Side-chain changes in a minibinder against Coprinopsis cinerea galectin-1

The target was galectin-1 from Coprinopsis cinerea: MLYHLFVNNQIKLQDDFKAEAVATIRSSVFNSKGGTTVFNFLSAGENILLHISIRPGENAIVFNSRTKGGAWGPEERVPYAGKFKGPNPSITVLDHGDRFQILFDNATAIYYTKRIKENAAAIAYSAENSLFSSPVTVDIHGLLPPLPPA

The starting design was a 91-residue minibinder: MSEEEKKKERKKYRKIYKKFRDYAKGILKRVKDPSDELIQLLLEHAITGKSMYGNIESDNYEGAEKNVQQLAELKKKIEKQAKKDLEKEAQ

Predicted complex (target, then binder):
């Protein structure tokens, strides 16, 4: 399923993002003067299942989770430098069931263990001065197509 | 094409589709740390499989046969890449 996700907006997913699903976020630009750029995978209840905060000013990409209205958990961090190399950045998230595998420009950066055991129903995109295009494309596929009828 | 011929073709291609789907499921179970290359090949395989499912359900057996050829080629690439990924995990 292909979506167009505009900055400071969200998309409601037609099907829940769950085990064996892959989401690929692609930008048509890479704004080297961009600031903190955030993608959130949200449950139907608006819990932040996976928070990806790309922070060039801190040389960090920060991962976290929280329930709606709750406190952030402990941060997980990887360096920002070297994660995006071309003019068309990509972020890939593979749901392994128990953890997310997160790739930047087709290289695994982290395995993030799920803290909130829900499926994502929406993806949000936030920035004041984005690193990426508006819209980004979000392409979501399951790695297992449906079983044929009996 | 008669209804009897349609039923025969549908059964044939559904069986082939299930084999390819089961193969992909086995790869996903065995490779704990898939590379980007393997993920992309599995995505292409899944998209092609979804197209095949749609072609079978609409009695488009020319389209289903093209999908079989595509899946067979992807399977070769997936086997090669999965072997590399499993060898890396064993290190």
């Amino acid at each position: 399923m292909l979506y167009h996700l505009f900055v400071n907006n969200q998309i409601k997913l037609q099907d829940d993002f769950k085990a064996e699903a892959v989401a690929t976020i692609r930008s048509s630009v890479f704004n080297s003067k961009g600031g903190t750029t955030v993608f959130n995978f949200l449950s139907a209840g608006e819990n932040i299942l996976l928070h990806i905060s790309i922070r060039p000013g801190e040389n960090a990409i920060v991962f976290n989770s929280r329930t709606k209205g709750g406190a952030w958990g402990p941060e997980e961090r990887v360096p920002y430098a070297g994660k995006f190399k071309g003019p068309n950045p990509s972020i890939t998230v593979l749901d392994h069931g128990d953890r997310f595998q997160i790739l930047f420009d087709n290289a695994t950066a982290i395995y993030y263990t799920k803290r909130i055991k829900e499926n994502a129903a929406a993806i949000a995109y936030s920035a004041e001065n984005s690193l990426f295009s508006s819209p980004v494309t979000v392409d979501i596929h399951g790695l297992l197509p449906p079983l044929p009828p009996a | 094409m008669s209804e009897e011929e349609k039923k025969k073709e549908r059964k044939k291609y559904r069986k082939i589709y299930k084999k390819f789907r089961d193969y992909a499921k086995g790869i996903l179970k065995r490779v704990k740390d898939p590379s980007d290359e393997l993920i992309q090949l599995l995505l292409e395989h899944a998209i092609t499989g979804k197209s095949m499912y749609g072609n079978i359900e609409s009695d488009n057996y020319e389209g289903a046969e093209k999908n079989v050829q595509q899946l067979a080629e992807l399977k070769k690439k997936i086997e090669k890449q999965a072997k590399k990924d499993l060898e890396k995990e064993a290190q």

The site comprised a strand surface, including target residues V22, L94, R99, Q101, L103 and Y111, and nearby loops, notably the proline-rich tail from L143 to A150. The binder faced it with two helices and their connecting loop. All structures and binding outcomes described here were computed, and none was measured. Each mutant was made from, and compared with, the current lead, initially the starting design.

With I39M in place in helix 2, the binder was predicted to fall far short of the current lead. Isoleucine had rested against target V22, L94 and L103, whereas methionine met H96 instead. Contacts shifted elsewhere too, with binder D36 forming a salt bridge to target R99 and helix 1 losing packing against P145. The longer, unbranched chain seemed to fit the hydrophobic patch poorly, and I39 was kept.

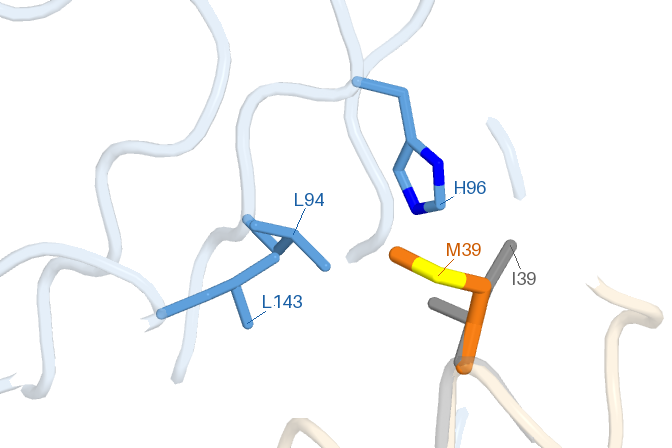
I39M near target L94, H96 and L143, with the old binder laid onto the new pose, the old side chain gray, the new one orange and target residues blue. These views use one predicted model apiece and draw its polar contacts as dashes; the text counts only contacts that most of the models share.

When D36M was made in helix 2, the binder was predicted to bind far better. Aspartate had lain against target L103 and N106; methionine kept both and reached T92. A nonpolar side chain probably suited the surface of L103 better than a carboxylate, which is costly to strip of water. This mutant became the current lead.

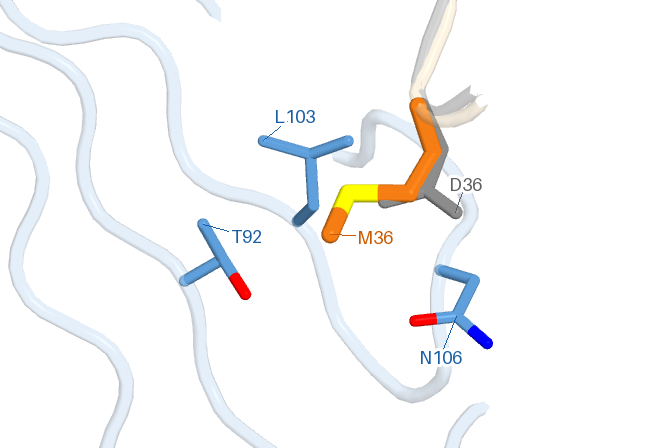
D36M with target T92, L103 and N106.

Assuming the binder acquired I39V, the complex was expected to be about as stable as before. Valine only grazed target V22, L94 and L143, where isoleucine had sat against V22, L94 and L103. Both side chains branch at the beta carbon, so a compact shape may have mattered more than filling the patch completely. The lead retained I39.

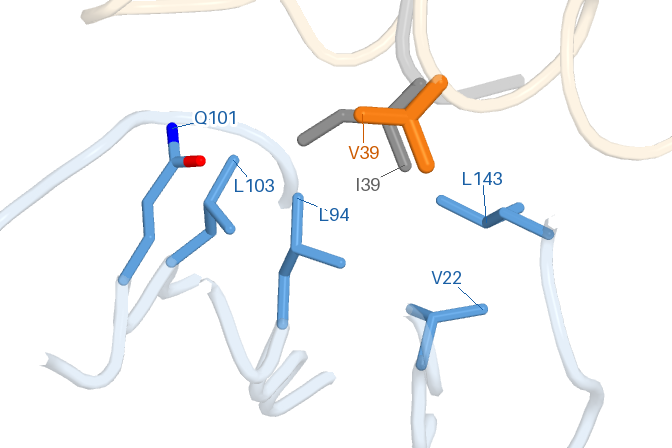
I39V among target V22, L94, Q101, L103 and L143.

With K18R/I39M in place, the modelled binder underperformed the current lead by a wide margin. In helix 1, R18 preserved lysine's contact with target P148 and added a hydrogen bond to the P149 backbone. M39 touched target L94 and L103 but lost V22. Methionine was the likelier cause, given its earlier result alone, and neither change was kept.

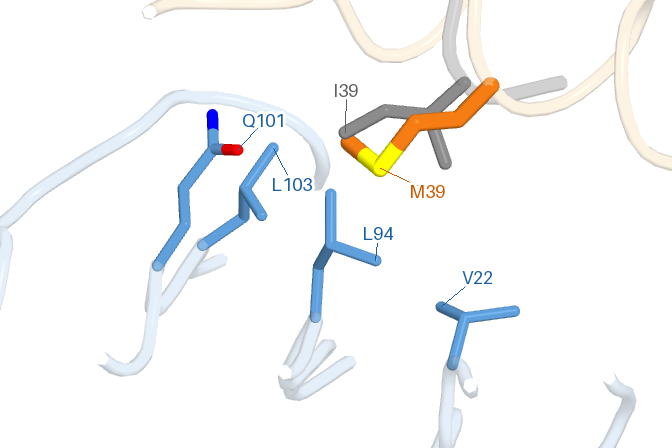
I39M with target V22, L94, Q101 and L103.

When P34H was made in the connecting loop, predicted binding was far worse. Proline had nestled against target H96 and Q101; histidine kept the backbone hydrogen bond to Q101 but leaned on L94 instead. Binder Y17 also lost packing against the tail. Proline's small, rigid ring may have both fitted this spot and shaped the loop, and it stayed.

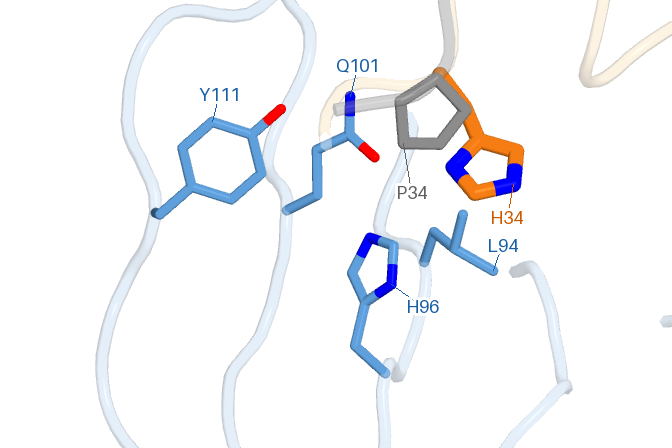
P34H with target L94, H96, Q101 and Y111.

Assuming the binder acquired D33Y/I47Q, the complex was expected to be slightly more stable. In the loop, Y33 lay against target Y111 without the hydrogen bond that aspartate had made. In helix 2, Q47 gave up isoleucine's contact with target H141 and found no steady partner. Binder R21 gained contact with target L144, but the contacts did not clearly explain the improvement. Both changes were carried forward.

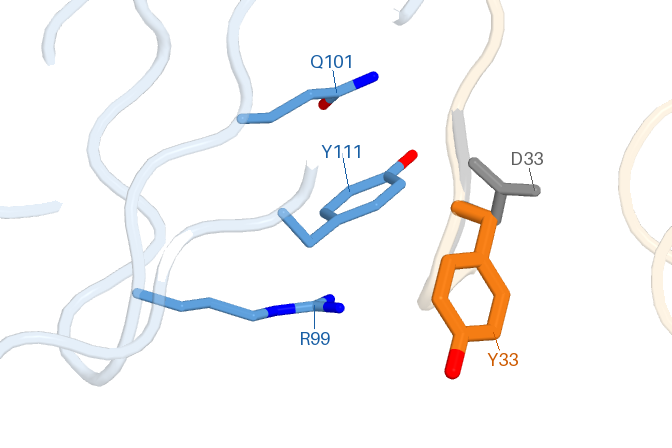
D33Y beside target R99, Q101 and Y111.

With M36L in place, the binder appeared to match the current lead in predicted binding. Leucine still covered target L103 and N106 but did not reach T92. This suggested that methionine's advantage over aspartate had owed more to its uncharged, hydrophobic character than to its reach. M36 remained.

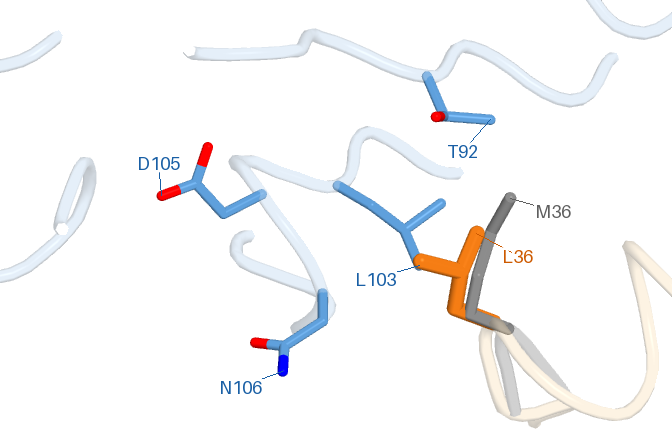
M36L with target T92, L103, D105 and N106.

When L43V/K50M was made in helix 2, the binder was predicted to bind about equally well. V43 kept leucine's contact with target L143 and exchanged V22 for H141. M50 settled against target P145, where lysine had only skimmed P145 and P146. These rearrangements brought no evident net benefit and were not adopted.

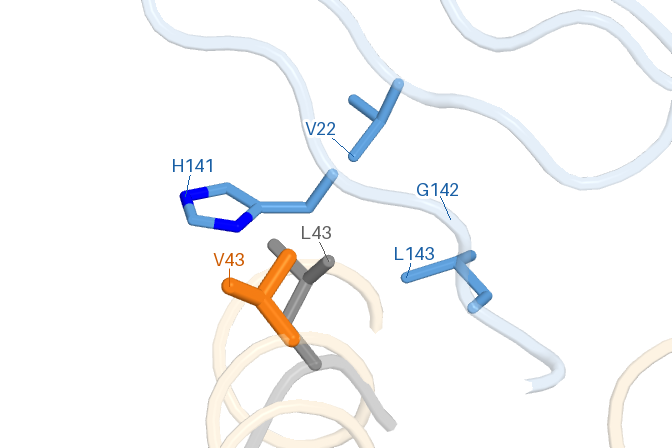
L43V with target V22, H141, G142 and L143.

Assuming the binder acquired K50F, the computed stability of the complex was essentially unchanged. Phenylalanine lay against target P145 and P146, which lysine had scarcely reached. Aromatic rings often pair well with prolines, but the closer contact gave no advantage here, and K50 was retained.

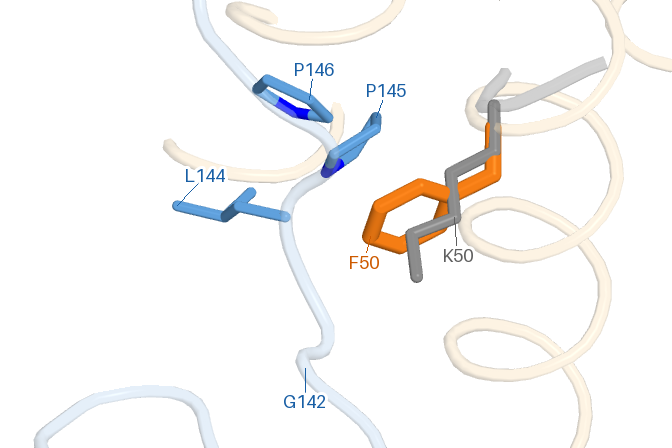
K50F with target G142, L144, P145 and P146.

With K32W/Y33D in place in the loop, the modelled binder was on a par with the current lead. W32 kept the backbone hydrogen bond to target R99 and also rested against that residue, while D33 recovered its hydrogen bond to target Y111. The added contacts did not translate into a gain, and the lead stood.

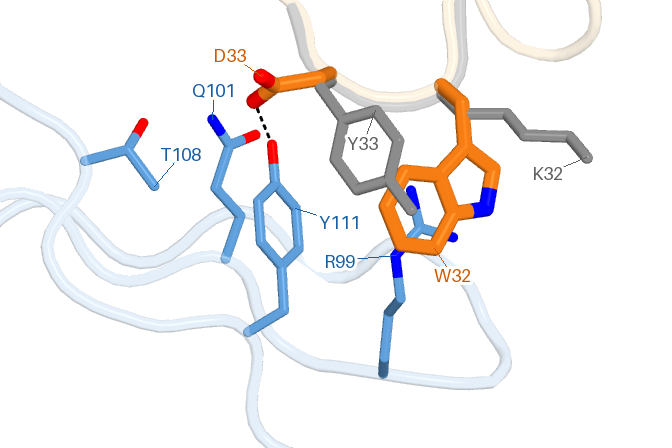
K32W/Y33D with target R99, Q101, T108 and Y111.

When K32H/M36Y was made, the binder was predicted to bind slightly better. H32 preserved the backbone bond to target R99, and Y36 covered target L103 and N106 while losing T92. Farther away, binder Y17 and R21 gained hydrogen bonds to the tail backbone, and L42 met target L143. Those adjustments may have helped, although neither change could be credited alone. The mutant became the current lead.

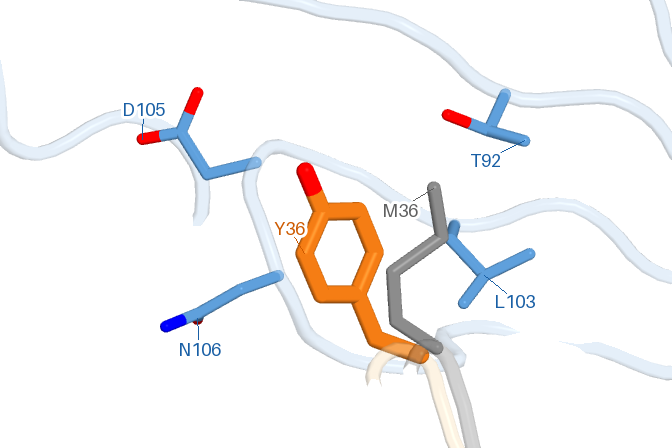
M36Y with target T92, L103, D105 and N106.

Assuming the binder acquired Y33D alone, the complex was expected to remain about as stable. Aspartate touched target Y111, as tyrosine had, and added a hydrogen bond to it. The two residues seemed interchangeable here, which argued against tyrosine alone explaining the earlier gain from D33Y/I47Q. The lead kept Y33.

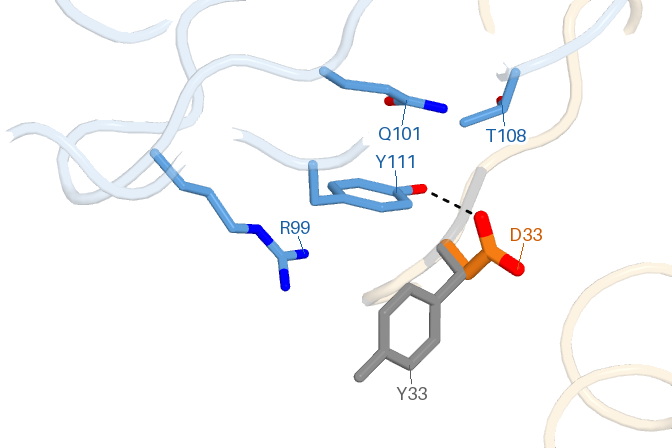
Y33D with target R99, Q101, T108 and Y111.

With I39Y/L42T in place in helix 2, the binder was predicted to trail the current lead badly. Y39 touched target V22 and L143 but lost isoleucine's contacts with L94 and L103, while T42 only brushed target L143, against which leucine had rested. A poor fit of the bulky ring would agree with a preference for compact residues at position 39, though L42T may have contributed. Both changes were discarded.

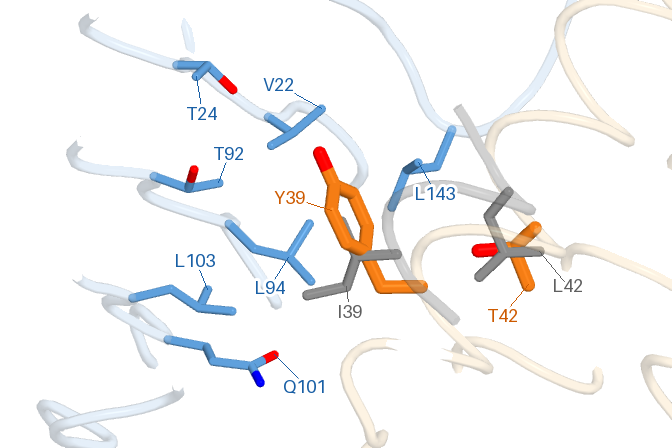
I39Y/L42T with target residues including V22, L94, L103 and L143.

When Y17W/R21W was made in helix 1, predicted binding was about the same. W17 lay against target P145, giving up tyrosine's hydrogen bonds to the P145 and P146 backbone and its contacts with L147 and P148. W21 retained arginine's packing with target L144 and L147 and its bond to the P145 backbone, but not the bond to L144. Broad rings may have compensated for the lost polar contacts. Neither change was adopted.

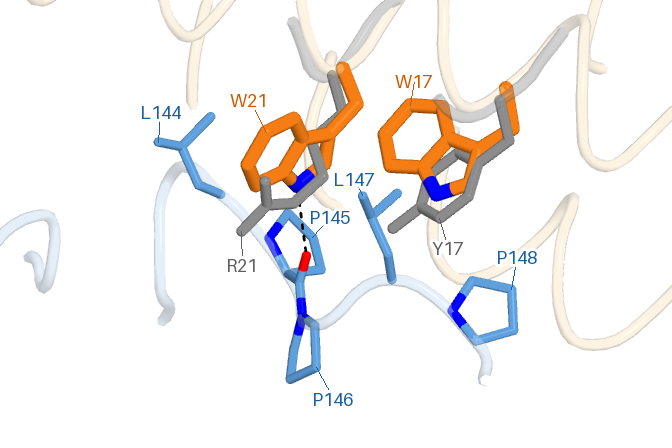
Y17W/R21W along target L144 to P148.

Assuming the binder acquired Y36M, the modelled complex was about as stable as before. Methionine regained target T92 while keeping L103 and N106. Methionine, leucine and tyrosine thus all seemed adequate at this position, and the slight gain from K32H/M36Y could not be assigned to tyrosine alone. Y36 stayed in the lead.

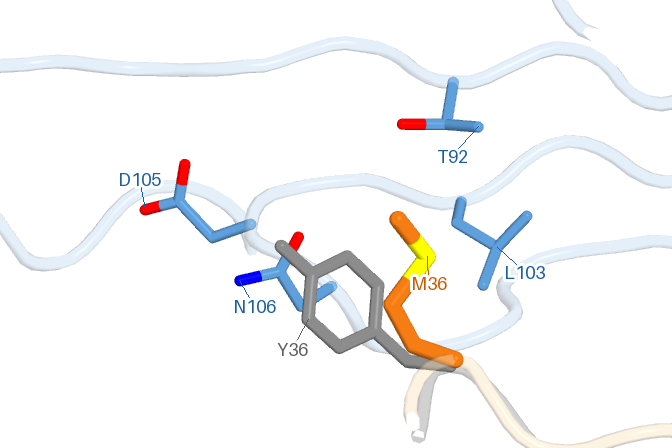
Y36M with target T92, L103, D105 and N106.

With Y17V in place, the binder was predicted to roughly equal the current lead. Valine touched only target P148, losing L147 and the hydrogen bonds to the tail backbone. Elsewhere, binder L28 reached target E20 and H32 gained a hydrogen bond to target R99. Either such adjustments compensated or tyrosine's bonds had contributed little. The change was not kept.

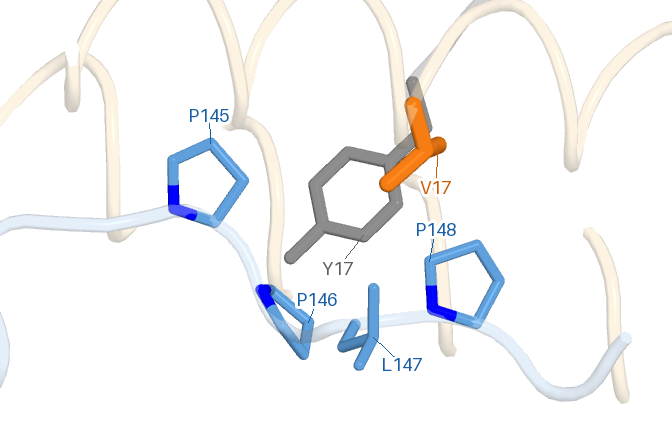
Y17V along target P145 to P148.

When L42Y was made, the binder was predicted to bind slightly worse. Tyrosine met target L143 as leucine had, but binder R21 lost its contacts with target L144, and Y17 lost its bond to the P146 backbone. The larger ring may have disturbed the way the tail lay across the helices. L42 was retained.

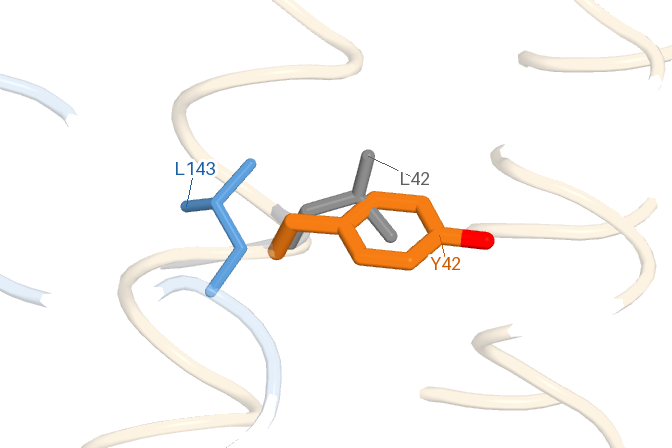
L42Y beside target L143.

Assuming the binder acquired Y53R in helix 2, the complex was expected to be slightly more stable. Tyrosine had rested against target P148 and P149; arginine lay along P146 and P148 and hydrogen-bonded to the P146 backbone, while binder Y17 lost its own bond there. A long, flexible donor plausibly suited a proline-rich stretch, whose backbone offers mainly carbonyl acceptors. The change was carried forward.

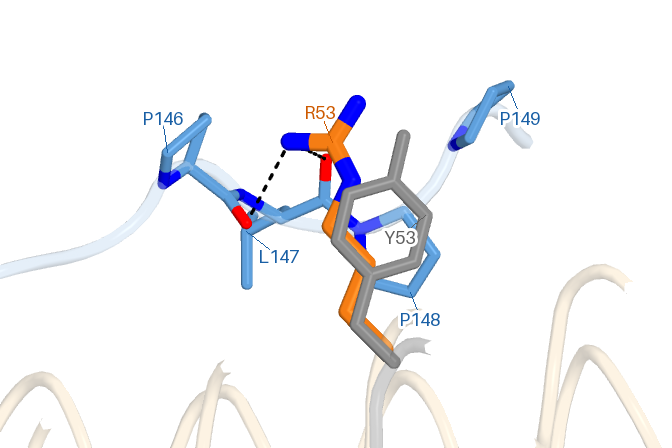
Y53R along target P146 to P149.

The best design overall carried K32H/D33Y/D36Y/I47Q/Y53R and was predicted to bind far better than the start, with a confidently modelled interface: MSEEEKKKERKKYRKIYKKFRDYAKGILKRVHYPSYELIQLLLEHAQTGKSMRGNIESDNYEGAEKNVQQLAELKKKIEKQAKKDLEKEAQ

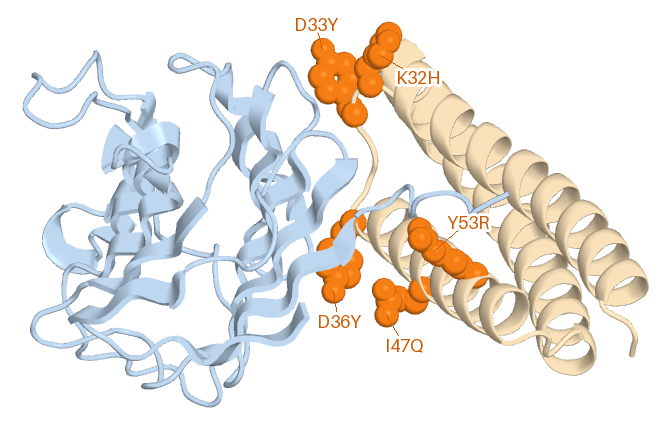
The whole final complex, with the target pale blue, the binder pale orange and the side chains that differ from the start as orange spheres.

The predictions favored, above all, a good fit to the target's strand surface through binder positions 34, 36 and 39. Position 36 did best with an uncharged side chain offering hydrophobic surface to target L103 and N106, and methionine, leucine and tyrosine served similarly. Position 39 favored a compact, beta-branched residue, isoleucine or valine, at the patch formed by target V22, L94 and L103. Position 34 favored proline, against target H96 and Q101, over the one alternative tried.

Along the target's tail the preferences were milder, with small predicted advantages for leucine at binder position 42, beside L143, and arginine at 53, bonded to the P146 backbone. Binder positions 17, 21, 32, 33, 43, 47 and 50 tolerated the substitutions tried, some only in pairs, and extra contacts there did not reliably help. The predictions argued most strongly against aspartate at 36, histidine at 34, methionine at 39, and tyrosine at 39 combined with threonine at 42.